Designing a minibinder against a gammaproteobacterial GST N-terminal domain-containing protein

The target is a GST N-terminal domain-containing protein from Gammaproteobacteria.

Target sequence: MLHWLTSLISKPLRRDPARQRQVDQETSRLALYQFPLCPFCIKVNRVIRKLNLKIEQRNAASDPNWADELQQLGGKLQTPCLKIEQKDGDRWLYESDDIIRYLRQRFATSRDLSKDHIA

The site combines the target's largely hydrophobic N-terminal helix, a loop containing Pro36 and Leu37, and a following helix that presents Ile42 among the basic residues Lys43, Arg46, Arg49 and Lys50. The binder has 63 residues in three helices, with the first supplying most of the interface.

Starting binder sequence: SLEELPAEMAYILYYLYDEEGNMEGLRLYRALVRAAGNGDVRAIKRIERDFMRLMKRVIAARQ

The two are predicted to dock like this:
């Protein structure tokens, strides 16, 4: 669609392949409930792209099943919300600043960063 | 798909404003959100044309 235009305005960080595989395994347990036009959701997705993260996108504006799940299991119909799969049950992390802090703490370590991508 | 186009435009327009201070990006983003909220397909198509014109300038400025 417009993915090539997005690549012209920003480039994701690059990791060594072994670290990237570990990151992709960890992010496979994450999902972002979001409204694509919401500026807070855009800010989260910008960080996801800059950190080269593969996180499932669940559009709660266009799919009532995601909106219902967010309301009933997350506790409120508010986006962005990051669902984090855990052994003892899912964690529902609201607020864009908190989501961004979480993603940076896990995926923007010194091994992941260069001078151009300081978290 | 055509349903994904407004979302991708919104992402780029808001990025240009928020990261680069592009005020035309903000203007088009606000217009896009209003048009999408009203279901105004004609306005969305006009915004798409303005968006493509803006992107030509942005691309030219970079290379």
């Amino acid at each position: 669609m417009l993915h090539w235009l997005t690549s012209l305005i920003s480039k994701p960080l690059r990791r060594d392949p072994a670290r990237q595989r570990q990151v992709d395994q960890e992010t496979s347990r994450l999902a972002l409930y979001q409204f694509p036009l919401c500026p807070f959701c855009i800010k989260v997705n910008r960080v996801i792209r800059k950190l080269n993260l593969k996180i499932e996108q669940r559009n709660a504006a266009s799919d009532p099943n995601w909106a219902d799940e967010l309301q009933q299991l997350g506790g409120k119909l508010q986006t962005p919300c990051l669902k984090i799969e855990q052994k003892d049950g899912d964690r529902w992390l609201y607020e864009s600043d908190d989501i961004i802090r979480y993603l940076r703490q896990r995926f923007a370590t010194s091994r992941d960063l260069s001078k151009d991508h300081i978290a | 798909s055509l349903e994904e186009l407004p979302a991708e435009m919104a992402y780029i327009l808001y990025y240009l404003y928020d990261e680069e201070g592009n005020m035309e990006g903000l203007r088009l983003y606000r217009a896009l959100v209003r048009a999408a909220g009203n279901g105004d397909v004609r306005a969305i198509k006009r915004i798409e044309r303005d968006f493509m014109r803006l992107m030509k300038r942005v691309i030219a400025a970079r290379q």

All structures here are computed, so every effect on binding is a prediction rather than a measurement. Each variant puts a substitution into the binder and is compared with the parent sequence, the best design up to that point.

Tyr15Asp is disfavored by the calculation. In the parent, this first-helix tyrosine rests against target Ile9, Ser10 and Arg46 and hydrogen bonds to the Ile9 backbone. The variant has no reliable binding pose. Aspartate might seem suited to a nearby arginine, but it offers little nonpolar surface to Ile9 and is a poor helix former.

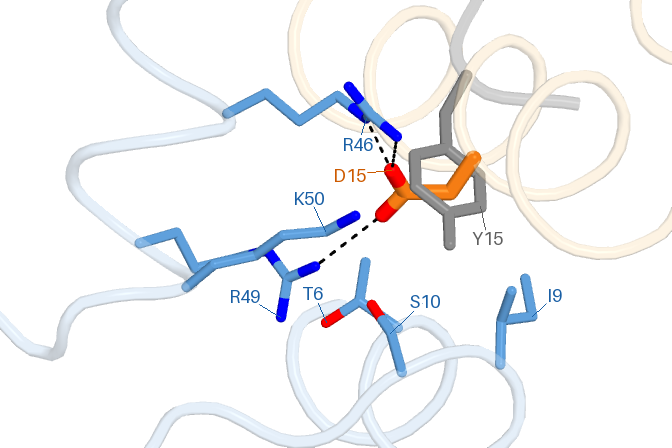
Tyr15Asp near target Ile9, Ser10 and Arg46, with the old side chain gray, the new one orange and target residues blue. These views use one predicted model apiece and draw its polar contacts as dashes; some don't hold up in repeat predictions, and the text doesn't count them.

With Ile12Ser, predicted binding is greatly reduced. Binder Ile12 lies against Ile9 on the target's N-terminal helix, and with serine the complex cannot be placed confidently. A small polar side chain probably leaves this hydrophobic surface poorly covered.

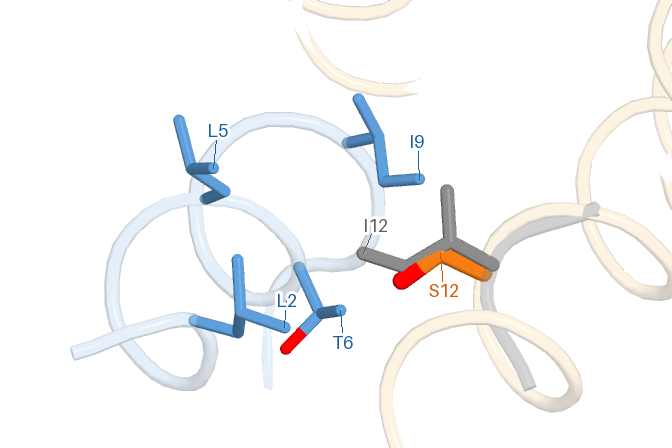
Ile12Ser beside target Leu2, Leu5, Thr6 and Ile9.

Asp18Lys is strongly disfavored. The binder's aspartate forms a salt bridge with target Arg46, whereas the lysine variant yields no dependable pose. Reversing the charge likely replaces attraction with repulsion on this basic face.

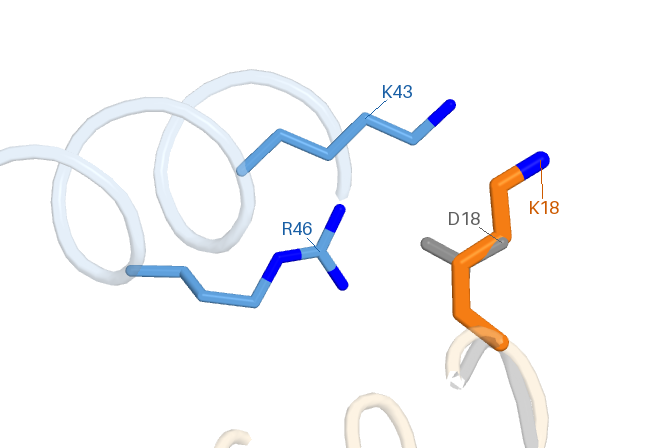
Asp18Lys, laid onto the parent's pose, with target Lys43 and Arg46.

Leu2Gly leaves predicted binding essentially unchanged. Neither residue at this end of the binder keeps steady contact with the target, which probably explains the tolerance. A hydrogen bond from binder Glu8 to the backbone of target Leu2 disappears at no evident cost. The starting design remains the parent.

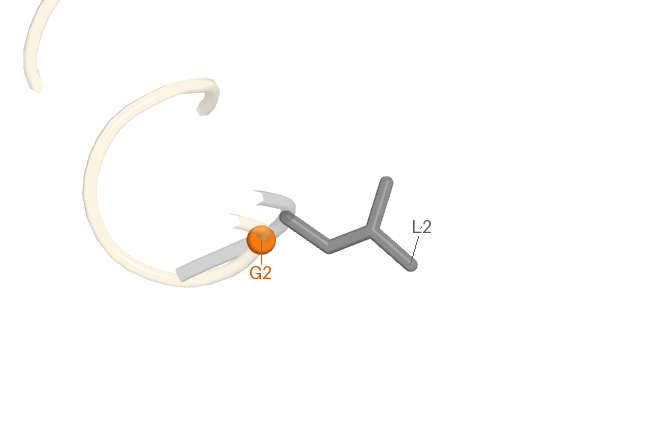
Leu2Gly, with no target residue close enough to be drawn.

Predicted binding is reduced by Tyr11Trp. Binder Tyr11 bridges the two target helices, touching Thr6 on one and Asn45 and Arg46 on the other. Tryptophan gives no trustworthy pose, perhaps because its larger double ring fits this space poorly despite keeping the aromatic character.

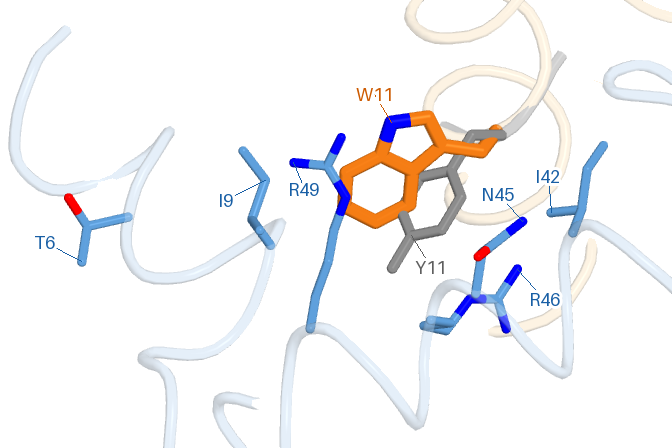
Tyr11Trp among target Thr6, Ile9, Ile42, Asn45, Arg46 and Arg49.

The calculation strongly disfavors Ala10Ile. The binder's alanine sits against Leu37 in the target loop, and the isoleucine variant has no well-defined placement. Extra hydrophobic bulk helps only where there is room, and a branched side chain here may push the helix away from the loop.

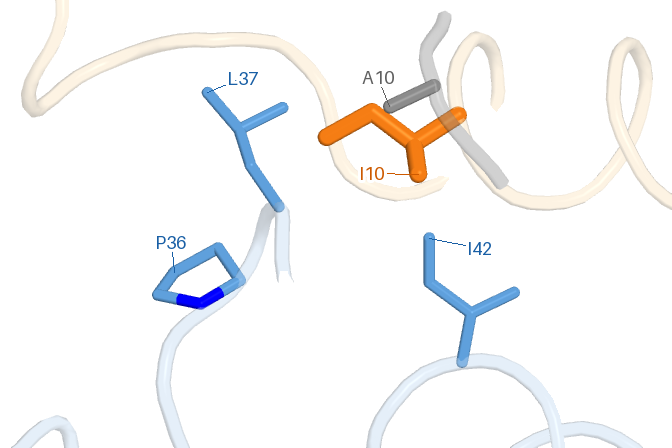
Ala10Ile next to target Pro36, Leu37 and Ile42.

Leu5Ile makes no appreciable difference to predicted binding. Binder Leu5 leans on target Leu2, while isoleucine only grazes it. The closeness of this peripheral contact seems to matter little, and the parent is retained.

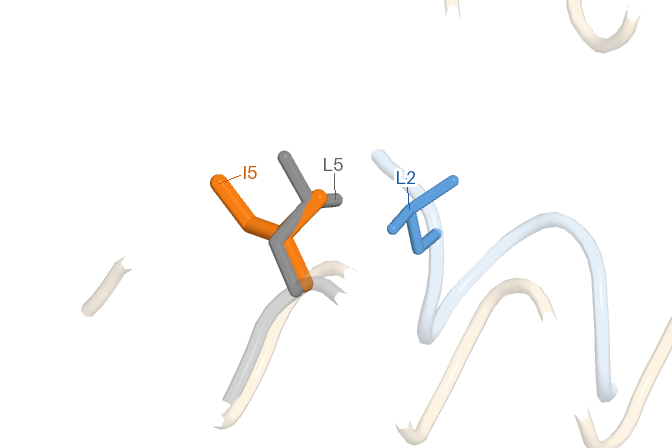
Binder Leu5Ile beside target Leu2.

For Tyr15Glu, predicted binding is about unchanged. Glutamate loses the tyrosine's backbone hydrogen bond and Arg46 contact, but still touches target Ile9, hydrogen bonds to Ser10 and forms a salt bridge with Arg49.

Elsewhere, binder Leu16, Asp18 and Tyr29 gain packing against target Ile9, Arg46 and Ile42, respectively, while binder Ala10, Ile12 and Tyr14 lose it against target Leu37, Ile9 and Lys43. These shifts may cancel, and the parent stays. Glutamate's longer reach and better helix propensity could explain why it is tolerated where aspartate is not.

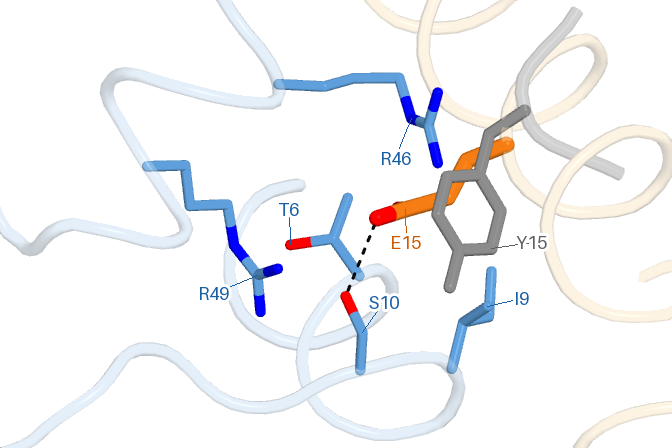
Tyr15Glu with target Ile9, Ser10, Arg46 and Arg49.

Tyr15Thr greatly improves predicted binding. Threonine gives up the Ser10 contact and the hydrogen bond to the Ile9 backbone, but stays against target Ile9 and Arg46, and binder Asp18 now packs against Arg46 too. A compact side chain with both a methyl and a hydroxyl may suit this boundary between nonpolar and charged surfaces, letting the helix settle better. This variant becomes the parent sequence.

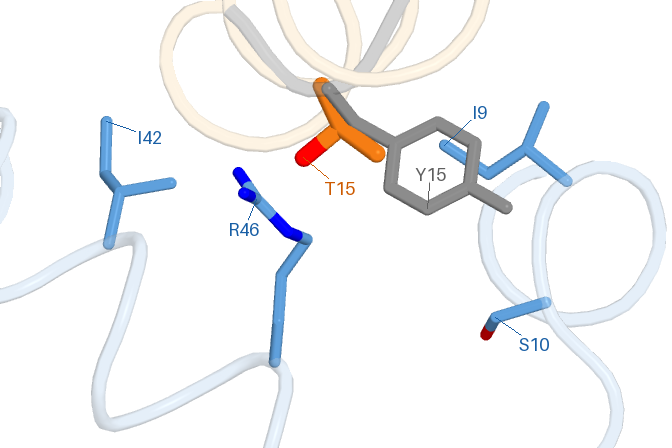
Tyr15Thr with target Ile9, Ser10, Ile42 and Arg46.

Met55Lys reduces predicted binding. On the binder's third helix, methionine covers target Leu5, while lysine lies against Trp4 and Leu8 instead. Binder Glu8, Tyr11 and Arg62 pick up contacts with target Leu5, Ile9 and Leu8, respectively, but binder Leu5 and Glu8 stop packing against target Leu2, and Tyr11 leaves target Thr6. A charge on this hydrophobic patch plausibly disturbs the fit of the whole N-terminal helix.

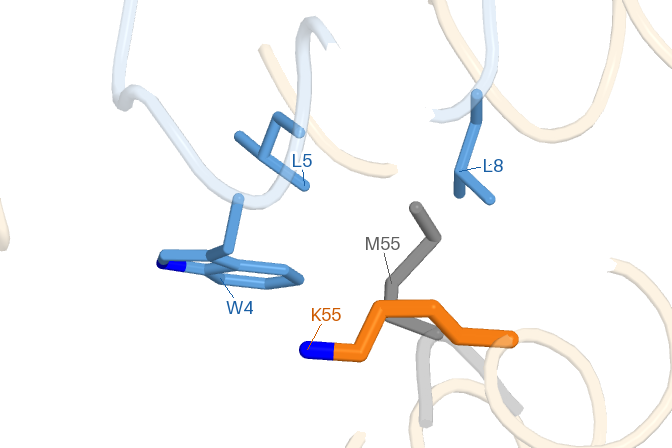
Met55Lys against target Trp4, Leu5 and Leu8.

Predicted binding falls sharply with Tyr29Val. From the binder's second helix, the tyrosine reaches across to hydrogen bond with the backbone of target Leu37. Valine has neither the length nor the hydroxyl to do so, and no convincing pose emerges. Losing the ring could also weaken the binder's own packing.

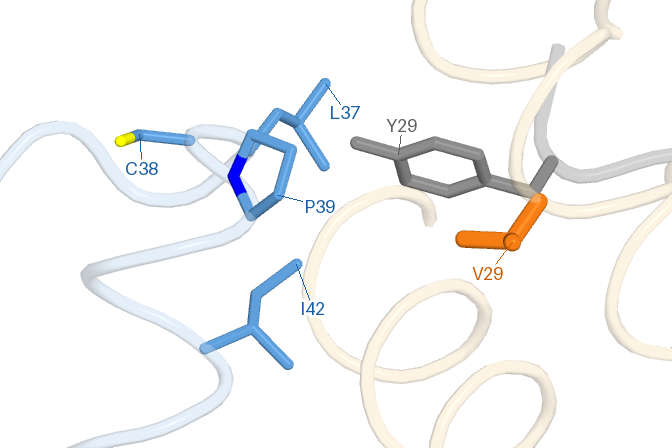
Tyr29Val near target Leu37, Cys38, Pro39 and Ile42.

Ile12Phe is disfavored. In the current parent, binder Ile12 meets target Leu5, Thr6 and Ile9. Phenylalanine keeps these partners and adds target Leu2, but binder Tyr11 loses touch with target Thr6. The ring may crowd its neighbor, and together with the serine result this suggests that the position needs a hydrophobic side chain of moderate size.

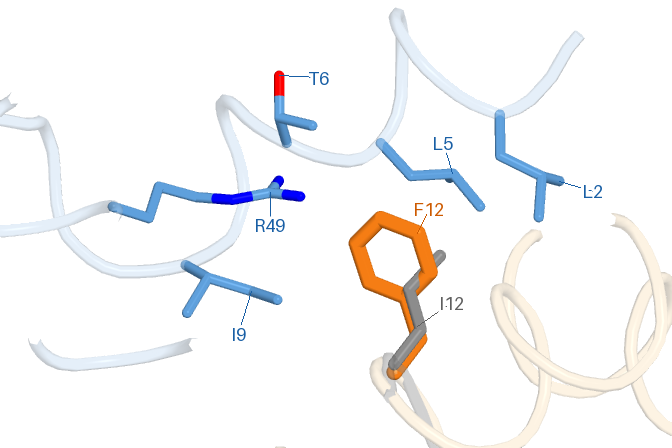
Ile12Phe among target Leu2, Leu5, Thr6 and Ile9.

Pro6Thr is strongly favored by the calculation. Proline, early in the binder's first helix, only brushes target Leu37, whereas threonine rests against it. Binder Glu3 also gains a hydrogen bond to target Ser62, and target Arg49 gains a salt bridge from binder Glu8 and packing from Tyr11. Removing proline's backbone constraint may let this end of the helix seat better, so the benefit need not come from the Leu37 contact alone. The parent sequence now carries Pro6Thr/Tyr15Thr.

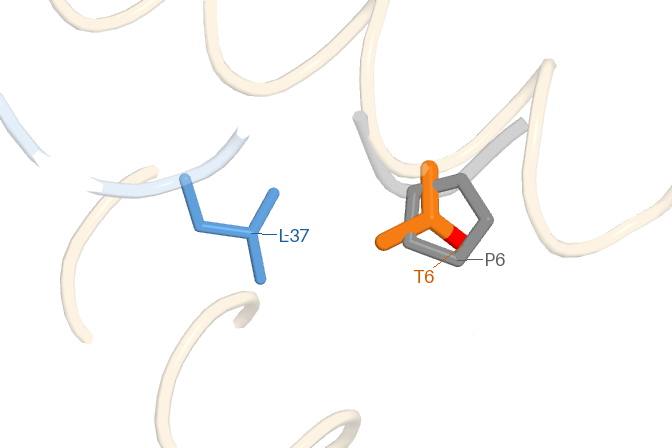
Pro6Thr beside target Leu37.

Predicted binding holds steady with Leu5Met. Methionine contacts target Leu2 as leucine does, although binder Glu3 loses its hydrogen bond to target Ser62 and binder Ile59 parts from target Trp4. As with isoleucine, this edge position seems to accept another hydrophobic shape. The parent keeps leucine.

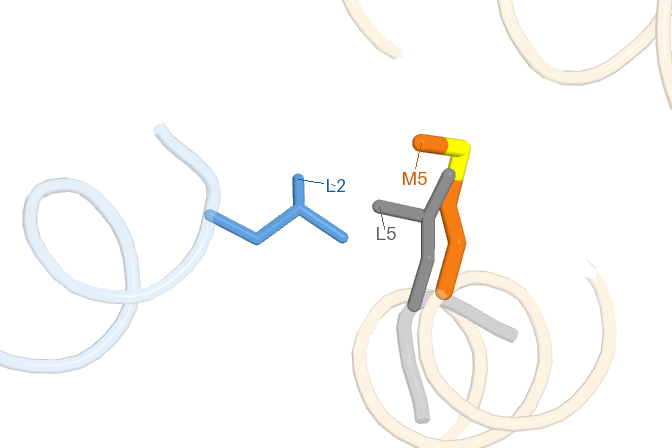
Binder Leu5Met beside target Leu2.

Thr15Trp brings a large reduction in predicted binding. In this parent, binder Thr15 touches target Ile9 and Arg46 and also hydrogen bonds to Arg46. Tryptophan keeps the packing and adds Ser10, but that hydrogen bond goes, as does the one from binder Glu3 to target Ser62. Like the original tyrosine, a bulky ring probably fits here less well than threonine, despite touching more of the target.

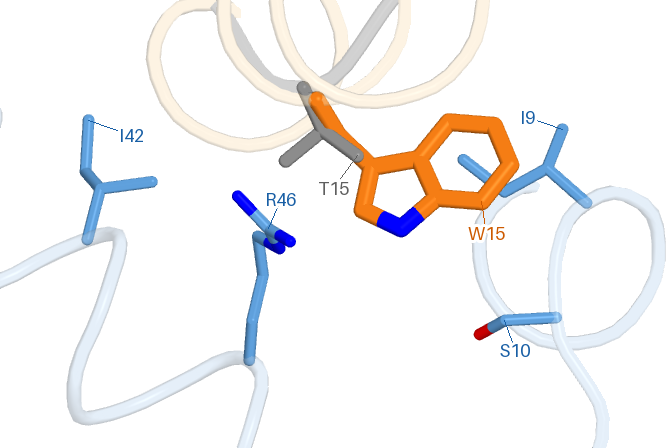
Thr15Trp with target Ile9, Ser10, Ile42 and Arg46.

Met23Glu is neither favored nor disfavored. Neither side chain at this second-helix position makes lasting contact with the target. An added negative charge apparently gains nothing from the basic face without a partner in reach, and the substitution is not carried forward.

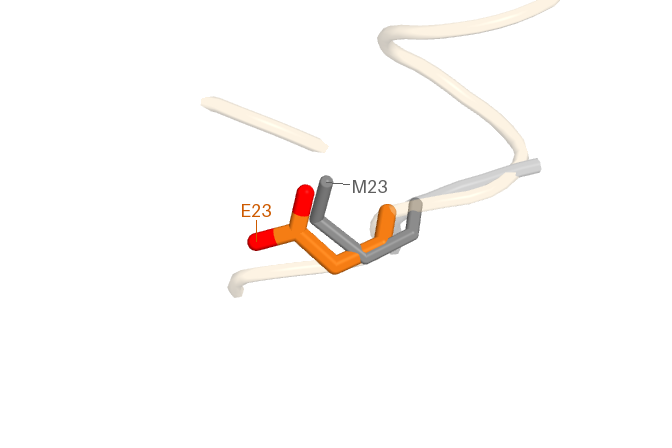
Met23Glu, with no target residue close enough to be drawn.

The best design overall is Pro6Thr/Tyr15Thr. Its predicted binding is greatly improved over the start, and its interface is modeled with confidence.

Final binder sequence: SLEELTAEMAYILYTLYDEEGNMEGLRLYRALVRAAGNGDVRAIKRIERDFMRLMKRVIAARQ

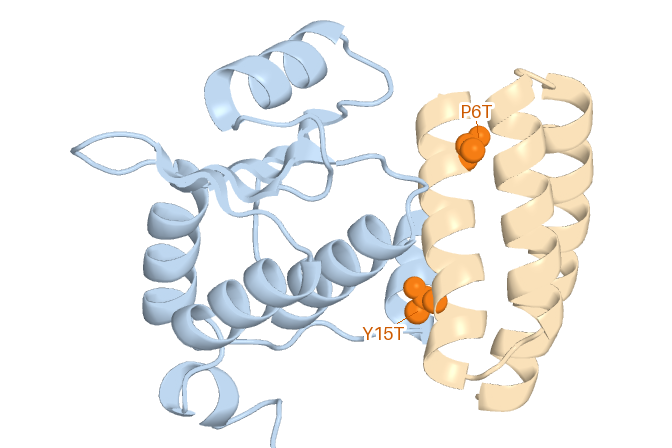
The final complex, with the target pale blue, the binder pale orange and the side chains that differ from the start as orange spheres.

Against the target's N-terminal helix, the predictions favor well-fitted hydrophobic side chains: isoleucine at binder position 12 over serine or phenylalanine, and methionine at 55 over lysine. Binder Phe51 and Ile59 extend this surface in the model, though neither was varied. At the target's Leu37 loop, the predictions favor threonine over proline at binder position 6, a small alanine at 10 and a tyrosine at 29 that can reach the backbone.

Along the basic helix, they favor tyrosine at binder position 11, compact threonine at 15 and an acidic residue at 18, all meeting target Arg46. Binder Glu8 and Glu19 add salt bridges, and Tyr14 covers target Pro39, Ile42 and Lys43, though their individual importance is untested. Binder positions 2, 5 and 23 tolerate the substitutions tried. The predictions argue against extra bulk at 10, 11 and 12, large rings or aspartate at 15, polar or charged replacements on the hydrophobic patch, loss of the tyrosine at 29, and positive charge facing target Arg46.